The starting design is an antibody Fv, made of a heavy (HC) and a light (LC) variable domain, that sits across a set of strands and their adjoining loops on aminopeptidase N from Photobacterium. All structures and outcomes here are computed, judged at the predicted interface rather than measured.

Target sequence: MTGIPLYGCRHMDHAARLLEIDGPDFDYDNFAVVAETLLQQLGMTVVEKEANADLHVWLVDFEGCRMLLKGEHYSGQMWLEGLDSEAEETMRFLAGLLGKG

Starting design: VH: QVQLVQSGAEVKKPGASVKVSCKASGYTKIIPSINWVRQATGQGLEWMGWILLIDGRTGYAQKFQGRVTMTRNTSISTAYMELSSLRSEDTAVYYCARKEFDGDSSYFAYWGQGTTVTVSS VL: QSVLTQPPSVSAAPGQKVTISCSGSSSNIGRFGVSWYQQLPGTAPKLLIYDNNKRPSGIPDRFSGSKSGTSATLGITGLQTGDEADYYCGTMDYSPGSGSVFGGGTKLTVL

Numbering is sequential along each chain rather than by an antibody scheme. Binder residues carry HC or LC, and residues without a prefix are the target's.

The heavy chain covers the strands. In CDR-H1, HC K29 forms a salt bridge with E50, while HC I30 and HC I31 hydrogen-bond to E48 through their backbones and rest against L59. In CDR-H2, HC W50, HC L52 and HC I54 meet L55, V57 and L83 respectively, and HC D55 pairs with K70. CDR-H3 lies along the stretch from K49 to N52. The light chain covers target loops, including the aromatic residues Y28 and Y74.

Trial 1 makes the swap HC K99D in CDR-H3, and the result is predicted to bind more tightly than the start. The lysine hydrogen-bonds to N52 and the backbone of A51. The aspartate gives up those bonds and sits near E50, another negative charge, and HC S33 loses its bond to E50. In return, HC W50 gains packing and a hydrogen bond with D54, and HC S106 bonds to the backbone of A51. A shorter side chain may let its neighbors settle closer to the target. This becomes the best design so far.

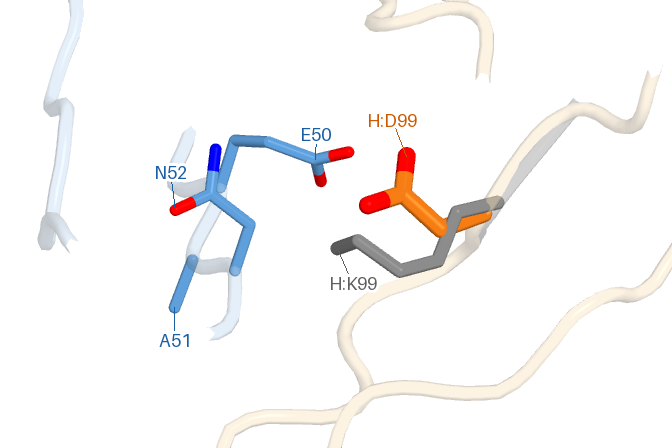
HC K99D, with the old side chain in gray, the new one in orange, and target residues E50, A51 and N52 in blue. These views use one predicted model apiece and draw its polar contacts as dashes; the text counts only contacts that most of the models share.

Trial 2 combines HC I30D with LC P96V and is expected to be a much weaker binder than the best design so far. HC I30 normally lies against L59, and LC P96, in CDR-L3, against Y74. The variant cannot be placed reliably on the target, so its contacts are unknown. An aspartate would plausibly be unwelcome between a leucine and the acidic E48, but either swap could be responsible. Neither is kept.

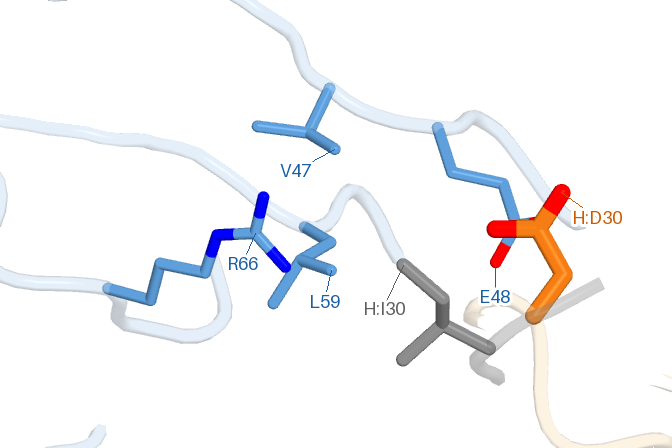
HC I30D laid onto the earlier design's pose, near target residues E48, L59 and R66.

Trial 3 pairs HC F101E with LC M92L, giving a design predicted to bind more tightly. The CDR-H3 phenylalanine lies along K49, E50 and A51, whereas the glutamate finds no lasting partner. In CDR-L3, leucine preserves methionine's nonpolar contact with Y28 and A53 but not its reach to N52. Elsewhere, HC K29 gains a hydrogen bond to the K49 backbone and HC S33 bonds to E50, while the contacts of HC S106 with A51, LC R31 with D27 and LC P96 with Y74 lapse. Better seating of CDR-H1 may outweigh the losses, though neither swap can be credited alone. Both are carried forward.

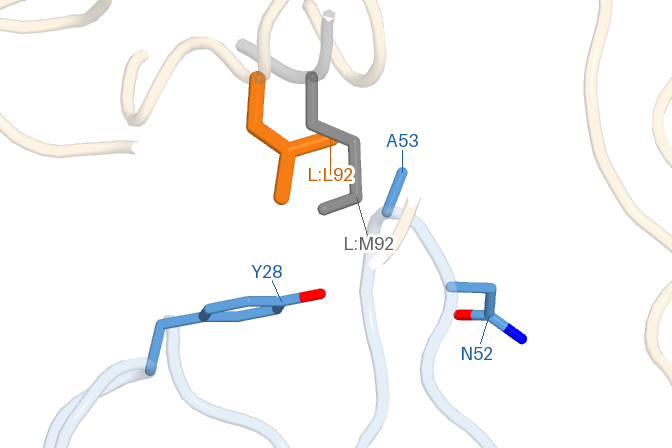
LC M92L beside target residues Y28, N52 and A53.

In trial 4, HC I30K is predicted to bind far more weakly and is dropped. The isoleucine presses against E48 and L59, and with lysine there is no dependable pose. A positive charge might look like a good match for E48, but both charges have now fared badly here, this one without an accompanying swap. The likely need is for a nonpolar side chain to cover L59.

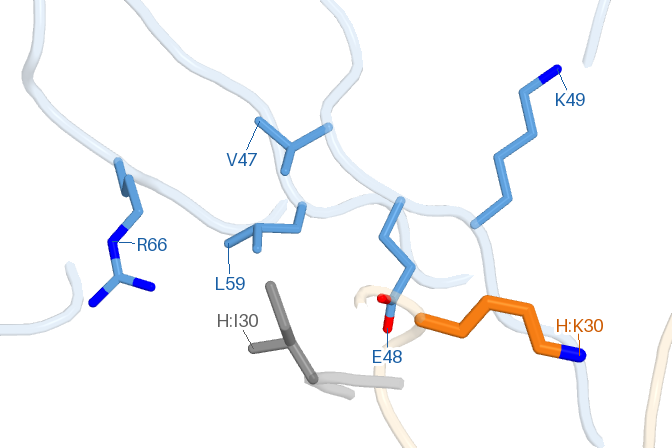
HC I30K overlaid on the earlier design's pose, with target residues E48, K49, L59 and R66.

Trial 5 tests HC P32S in CDR-H1, which is expected to make a weaker binder. Proline and serine both only graze E50, so the contacts do not explain the difference. Proline restricts the backbone and may help shape the loop in this version of the design. The swap is not adopted.

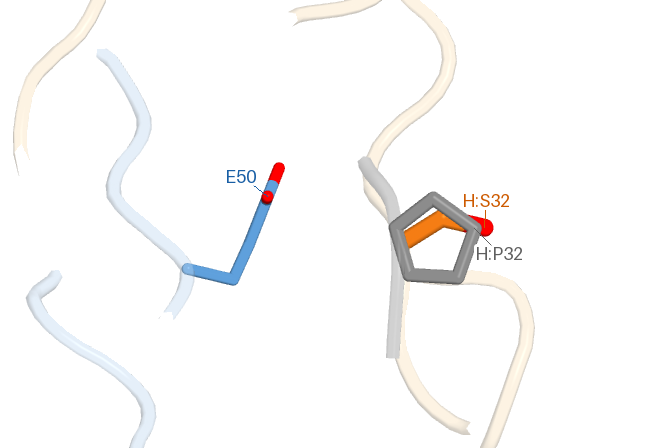
HC P32S next to target residue E50.

Trial 6 brings together HC W50H, HC D99H and LC Y94I, and predicted binding is much weaker. HC W50 spreads its ring over N52, D54 and L55 and hydrogen-bonds to D54, HC D99 sits near E50, and LC Y94 leans on Y74. The variant has no trustworthy placement. Shrinking large aromatic side chains could remove useful packing, and histidine could crowd HC position 99, but these effects cannot be separated. All are discarded.

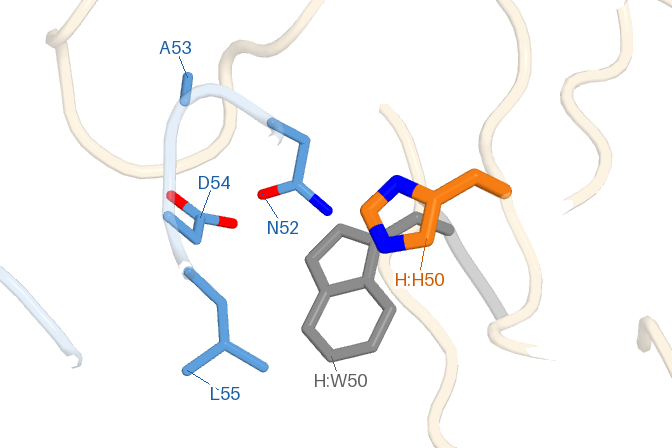
HC W50H among target residues N52, A53, D54 and L55.

Trial 7 changes CDR-H2 with HC L52Y, and the variant is predicted to bind far more weakly. Leucine makes a simple hydrophobic contact with V57, while the tyrosine version finds no convincing pose. The larger ring with its polar tip probably does not fit the space above the valine, and the leucine stays.

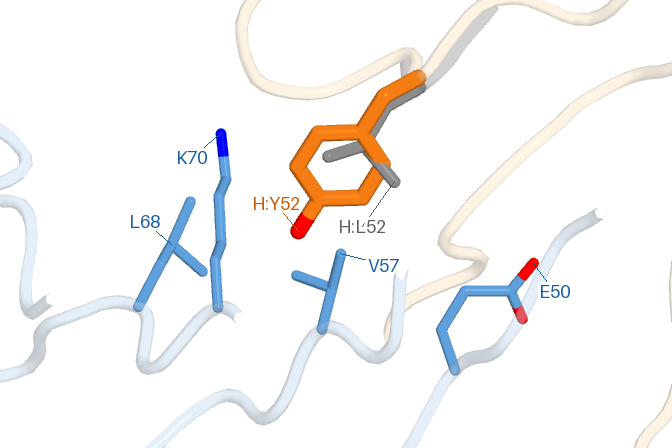
HC L52Y laid onto the earlier design's pose, facing target residues E50, V57, L68 and K70.

With HC T28K and HC K29R, trial 8 is expected to yield a much weaker binder. HC T28 only brushes E48, but HC K29 lies against E48 and E50, bonds to the K49 backbone and forms a salt bridge with E50. Where the new side chains go is uncertain. Arginine keeps the charge, yet its broad, flat tip may not reproduce lysine's geometry, and the added lysine next door could also be at fault. The pair is set aside.

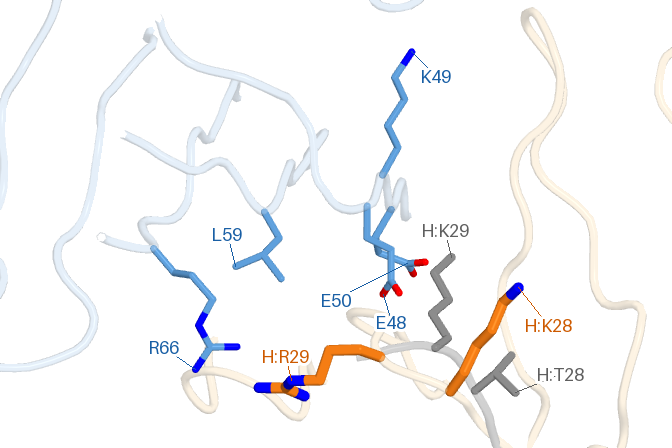
HC T28K and HC K29R overlaid on the earlier design's pose, near target residues E48, K49 and E50.

Trial 9 introduces HC P32H, HC D55W and HC D102E, a set predicted to bind far more weakly. HC P32 and HC D102 make only glancing contact, whereas HC D55 holds the salt bridge to K70. Tryptophan cannot supply that charge and adds considerable bulk. It is a natural suspect, but without a reliable pose the other swaps cannot be cleared. None is retained.

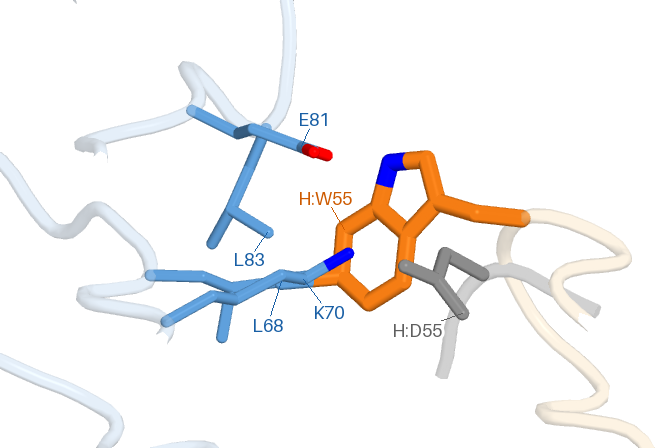
HC D55W with target residues L68, K70, E81 and L83.

Trial 10 tries HC D55E, HC D104S and HC S106F, and is expected to give a weaker binder. Glutamate preserves the bridge to K70, along with the nearby like charge of E81. The visible losses lie mostly in CDR-H3. HC D104 rests on K49 and hydrogen-bonds to H56, while serine scarcely reaches H56. HC F106 still meets N52 but lacks the backbone bond that HC S106 makes to Y28. HC I54 also loses contact with L68. These losses together may account for the decline, and the best design so far stands.

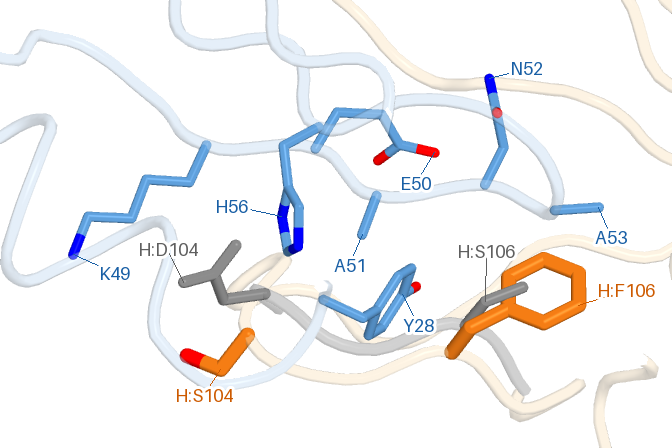
HC S106F and HC D104S, with target residues including Y28, K49, N52 and H56.

In trial 11, HC I31R and LC G99L are predicted to make the design bind much more weakly. HC I31 nestles among E48, E50, V57, W58 and L59, while LC G99 sits at the fringe of A53 and Y74. No credible pose emerges. Arginine would bring a long, charged side chain into a partly hydrophobic site, and replacing glycine could strain CDR-L3, so both are plausible causes. Neither goes forward.

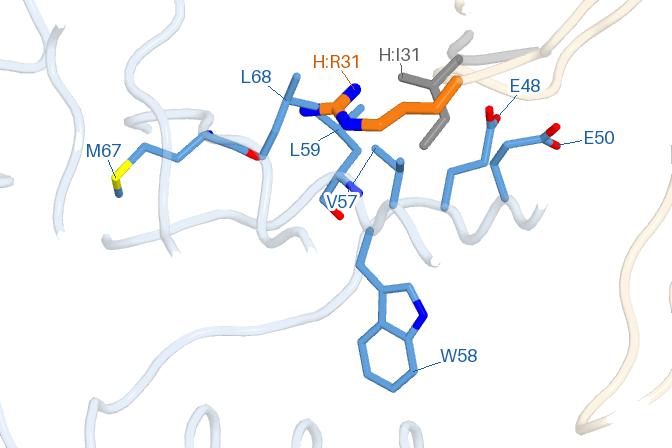
HC I31R laid onto the earlier design's pose, among target residues E48, E50, V57, W58 and L59.

Trial 12 restores the original lysine with HC D99K, and this is expected to be a weaker binder. The lysine removes the like-charge pairing with E50 and recovers its bonds to A51 and N52. LC R31 also gains salt bridges to D27 and D29, and HC R57 reaches W79. However, HC K29 loses packing against E50, HC I54 leaves L68, and HC S106 loses its backbone bond to Y28. As in trial 1, lysine's own attractive contacts seem to come at a cost to the surrounding fit. The aspartate stays.

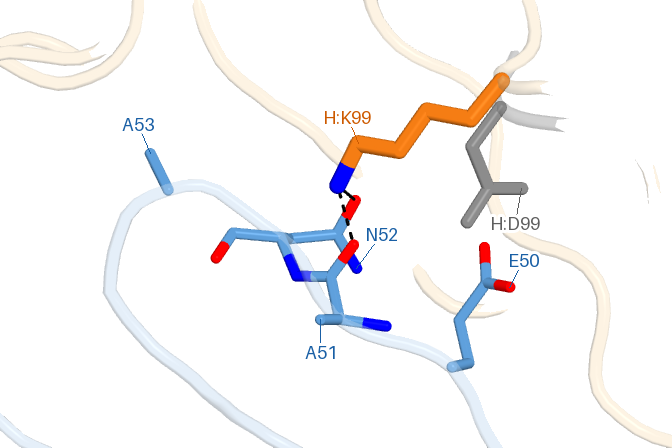
HC D99K beside target residues E50, A51, N52 and A53.

Trial 13 combines HC P32S, HC D99G and LC S100A, and the design is predicted to bind more tightly. Glycine makes no lasting contact, but it removes the negative charge near E50. HC S32 and LC A100 remain marginal to E50 and A53 respectively. Further along CDR-H3, HC D104 now rests on A51, and HC S105 hydrogen-bonds to E50 and pairs backbone to backbone with A51. Packing of HC I31 on E48 and HC S33 on E50 is lost, as is the bond from HC S106 to Y28. Glycine may give CDR-H3 room to settle, although no trial isolates it, and HC P32S, unfavorable alone in trial 5, may simply be tolerated. All three swaps enter the best design so far.

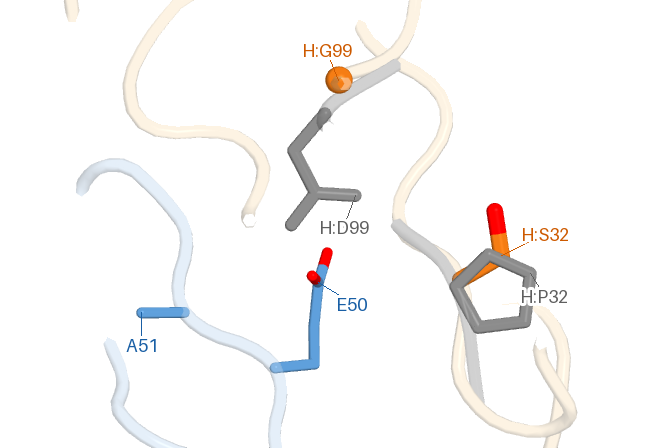
HC D99G and HC P32S near target residues E50 and A51.

Trial 14 makes the swaps HC L52A and LC P96S, for an expected much weaker binder. The leucine covers V57 and the proline is again against Y74, while the variant's placement is unresolved. Alanine is probably too short to cover the valine. Taken with trial 7, this suggests a preference for a medium-sized nonpolar residue, though losing the proline may also matter. Both swaps are rejected.

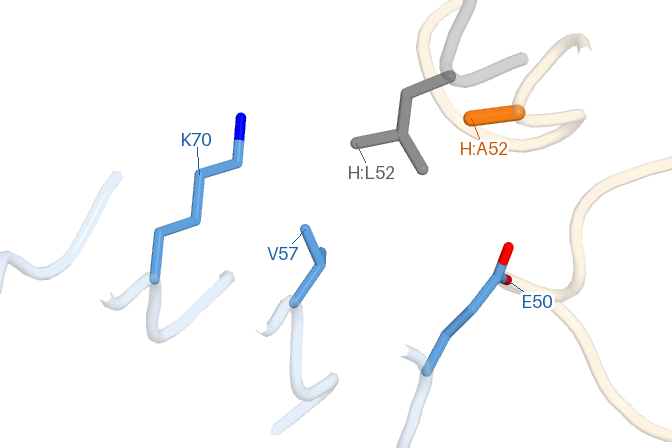
HC L52A facing target residues E50, V57 and K70.

Trial 15 tests HC E100S in CDR-H3, and predicted binding is essentially unchanged. Neither side chain keeps steady contact with the target, which fits a position that contributes little directly. The glutamate is retained.

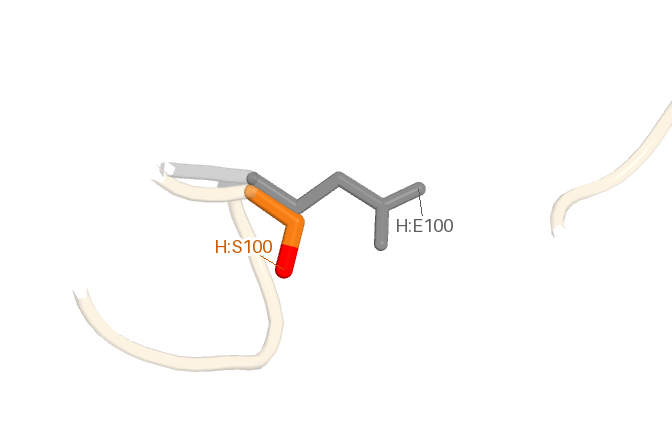
HC E100S, with no target residue close enough to be drawn.

In trial 16, HC D102E is predicted to bind far more weakly and is not kept. The aspartate has no stable target contact, yet lengthening it by a single carbon leaves the complex without a dependable pose. Contacts do not explain this, though an effect on the shape of CDR-H3 is possible. The same swap is part of trial 9, a further reason not to blame that result on HC D55W alone.

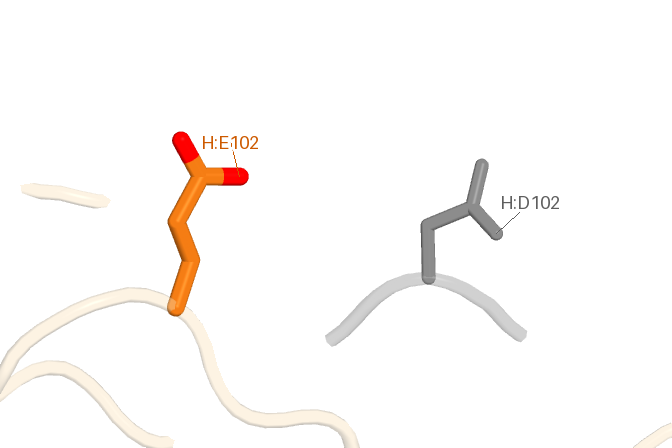
HC D102E overlaid on the earlier design's pose, with no target residue near enough to show.

Trial 17 alters CDR-H1 with HC I31F and HC S32A, and the variant is expected to be a far weaker binder. The isoleucine fits against E50, V57 and L59, while the serine only skims E50. The new contacts cannot be read with confidence. Phenylalanine is also hydrophobic, so if it is the cause, size and shape matter here as well as polarity. The alanine is not tested separately, and both are dropped.

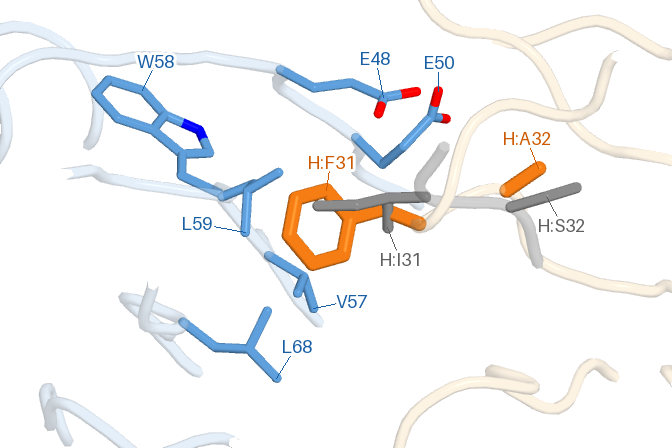
HC I31F and HC S32A among target residues E48, E50, V57 and L59.

Trial 18 applies HC S33N, HC W50I and LC L92F, which together are predicted to weaken binding greatly. Each replaces a residue with a clear role: HC S33 hydrogen-bonds to E50 and N52, HC W50 covers N52, D54 and L55, and LC L92 lies against Y28 and A53. No reliable pose is found. Isoleucine lacks tryptophan's broad face and side-chain hydrogen bond donor, and the other swaps add bulk, but their shares of the loss are unknown. None is adopted.

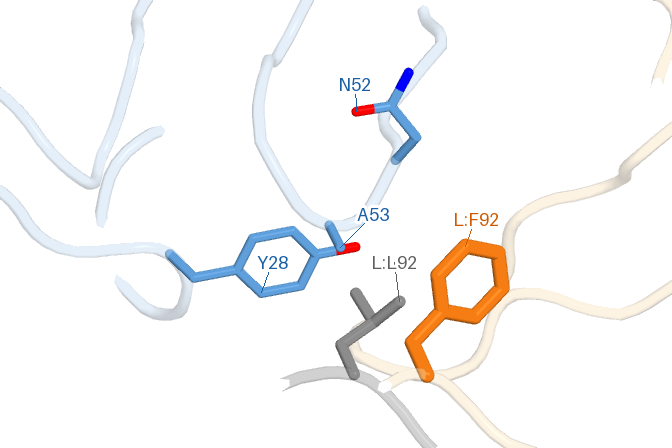
LC L92F beside target residues Y28, N52 and A53.

The best design overall is the one from trial 13, which is predicted to bind far more tightly than the start and has a confidently modelled interface. It differs from the start by HC P32S, HC K99G, HC F101E, LC M92L and LC S100A.

Final design: VH: QVQLVQSGAEVKKPGASVKVSCKASGYTKIISSINWVRQATGQGLEWMGWILLIDGRTGYAQKFQGRVTMTRNTSISTAYMELSSLRSEDTAVYYCARGEEDGDSSYFAYWGQGTTVTVSS VL: QSVLTQPPSVSAAPGQKVTISCSGSSSNIGRFGVSWYQQLPGTAPKLLIYDNNKRPSGIPDRFSGSKSGTSATLGITGLQTGDEADYYCGTLDYSPGSGAVFGGGTKLTVL

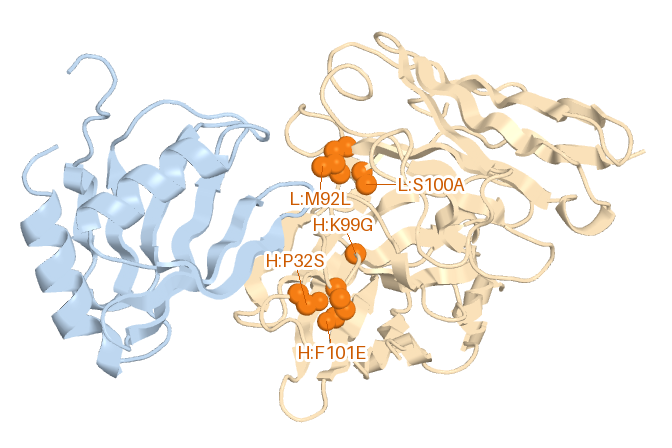
The whole final complex, with the target in pale blue, the binder in pale orange, and side chains that differ from the start as orange spheres.

Against this target, the predictions favor a binder that hydrogen-bonds along E48 to N52 while covering the neighboring hydrophobic surface at L55, V57 and L59. CDR-H1 does this with lysine at HC 29 for E50, isoleucines at HC 30 and HC 31, and a small hydrogen-bonding serine at HC 33. CDR-H2 adds a broad tryptophan at HC 50, medium-sized aliphatic residues at HC 52 and HC 54, and an acid at HC 55 for K70. In CDR-H3, a small residue at HC 99 is favored, with HC D104 and HC S105 lying against A51. LC F32 and LC L92 provide nonpolar cover for Y28, while LC Y94 and LC P96 meet H73 and Y74.

The clearest things to avoid, each predicted from a single swap, are lysine at HC 30 or HC 99, tyrosine at HC 52, and glutamate in place of HC D102, even though that residue has no steady hold on the target. Combined swaps argue more tentatively against charge or bulk at HC 31, a smaller residue at HC 50 or HC 52, and a larger one at HC 33 or LC 92. Although the site is rich in acidic residues, the predictions favor a close fit of the loops over added positive charge.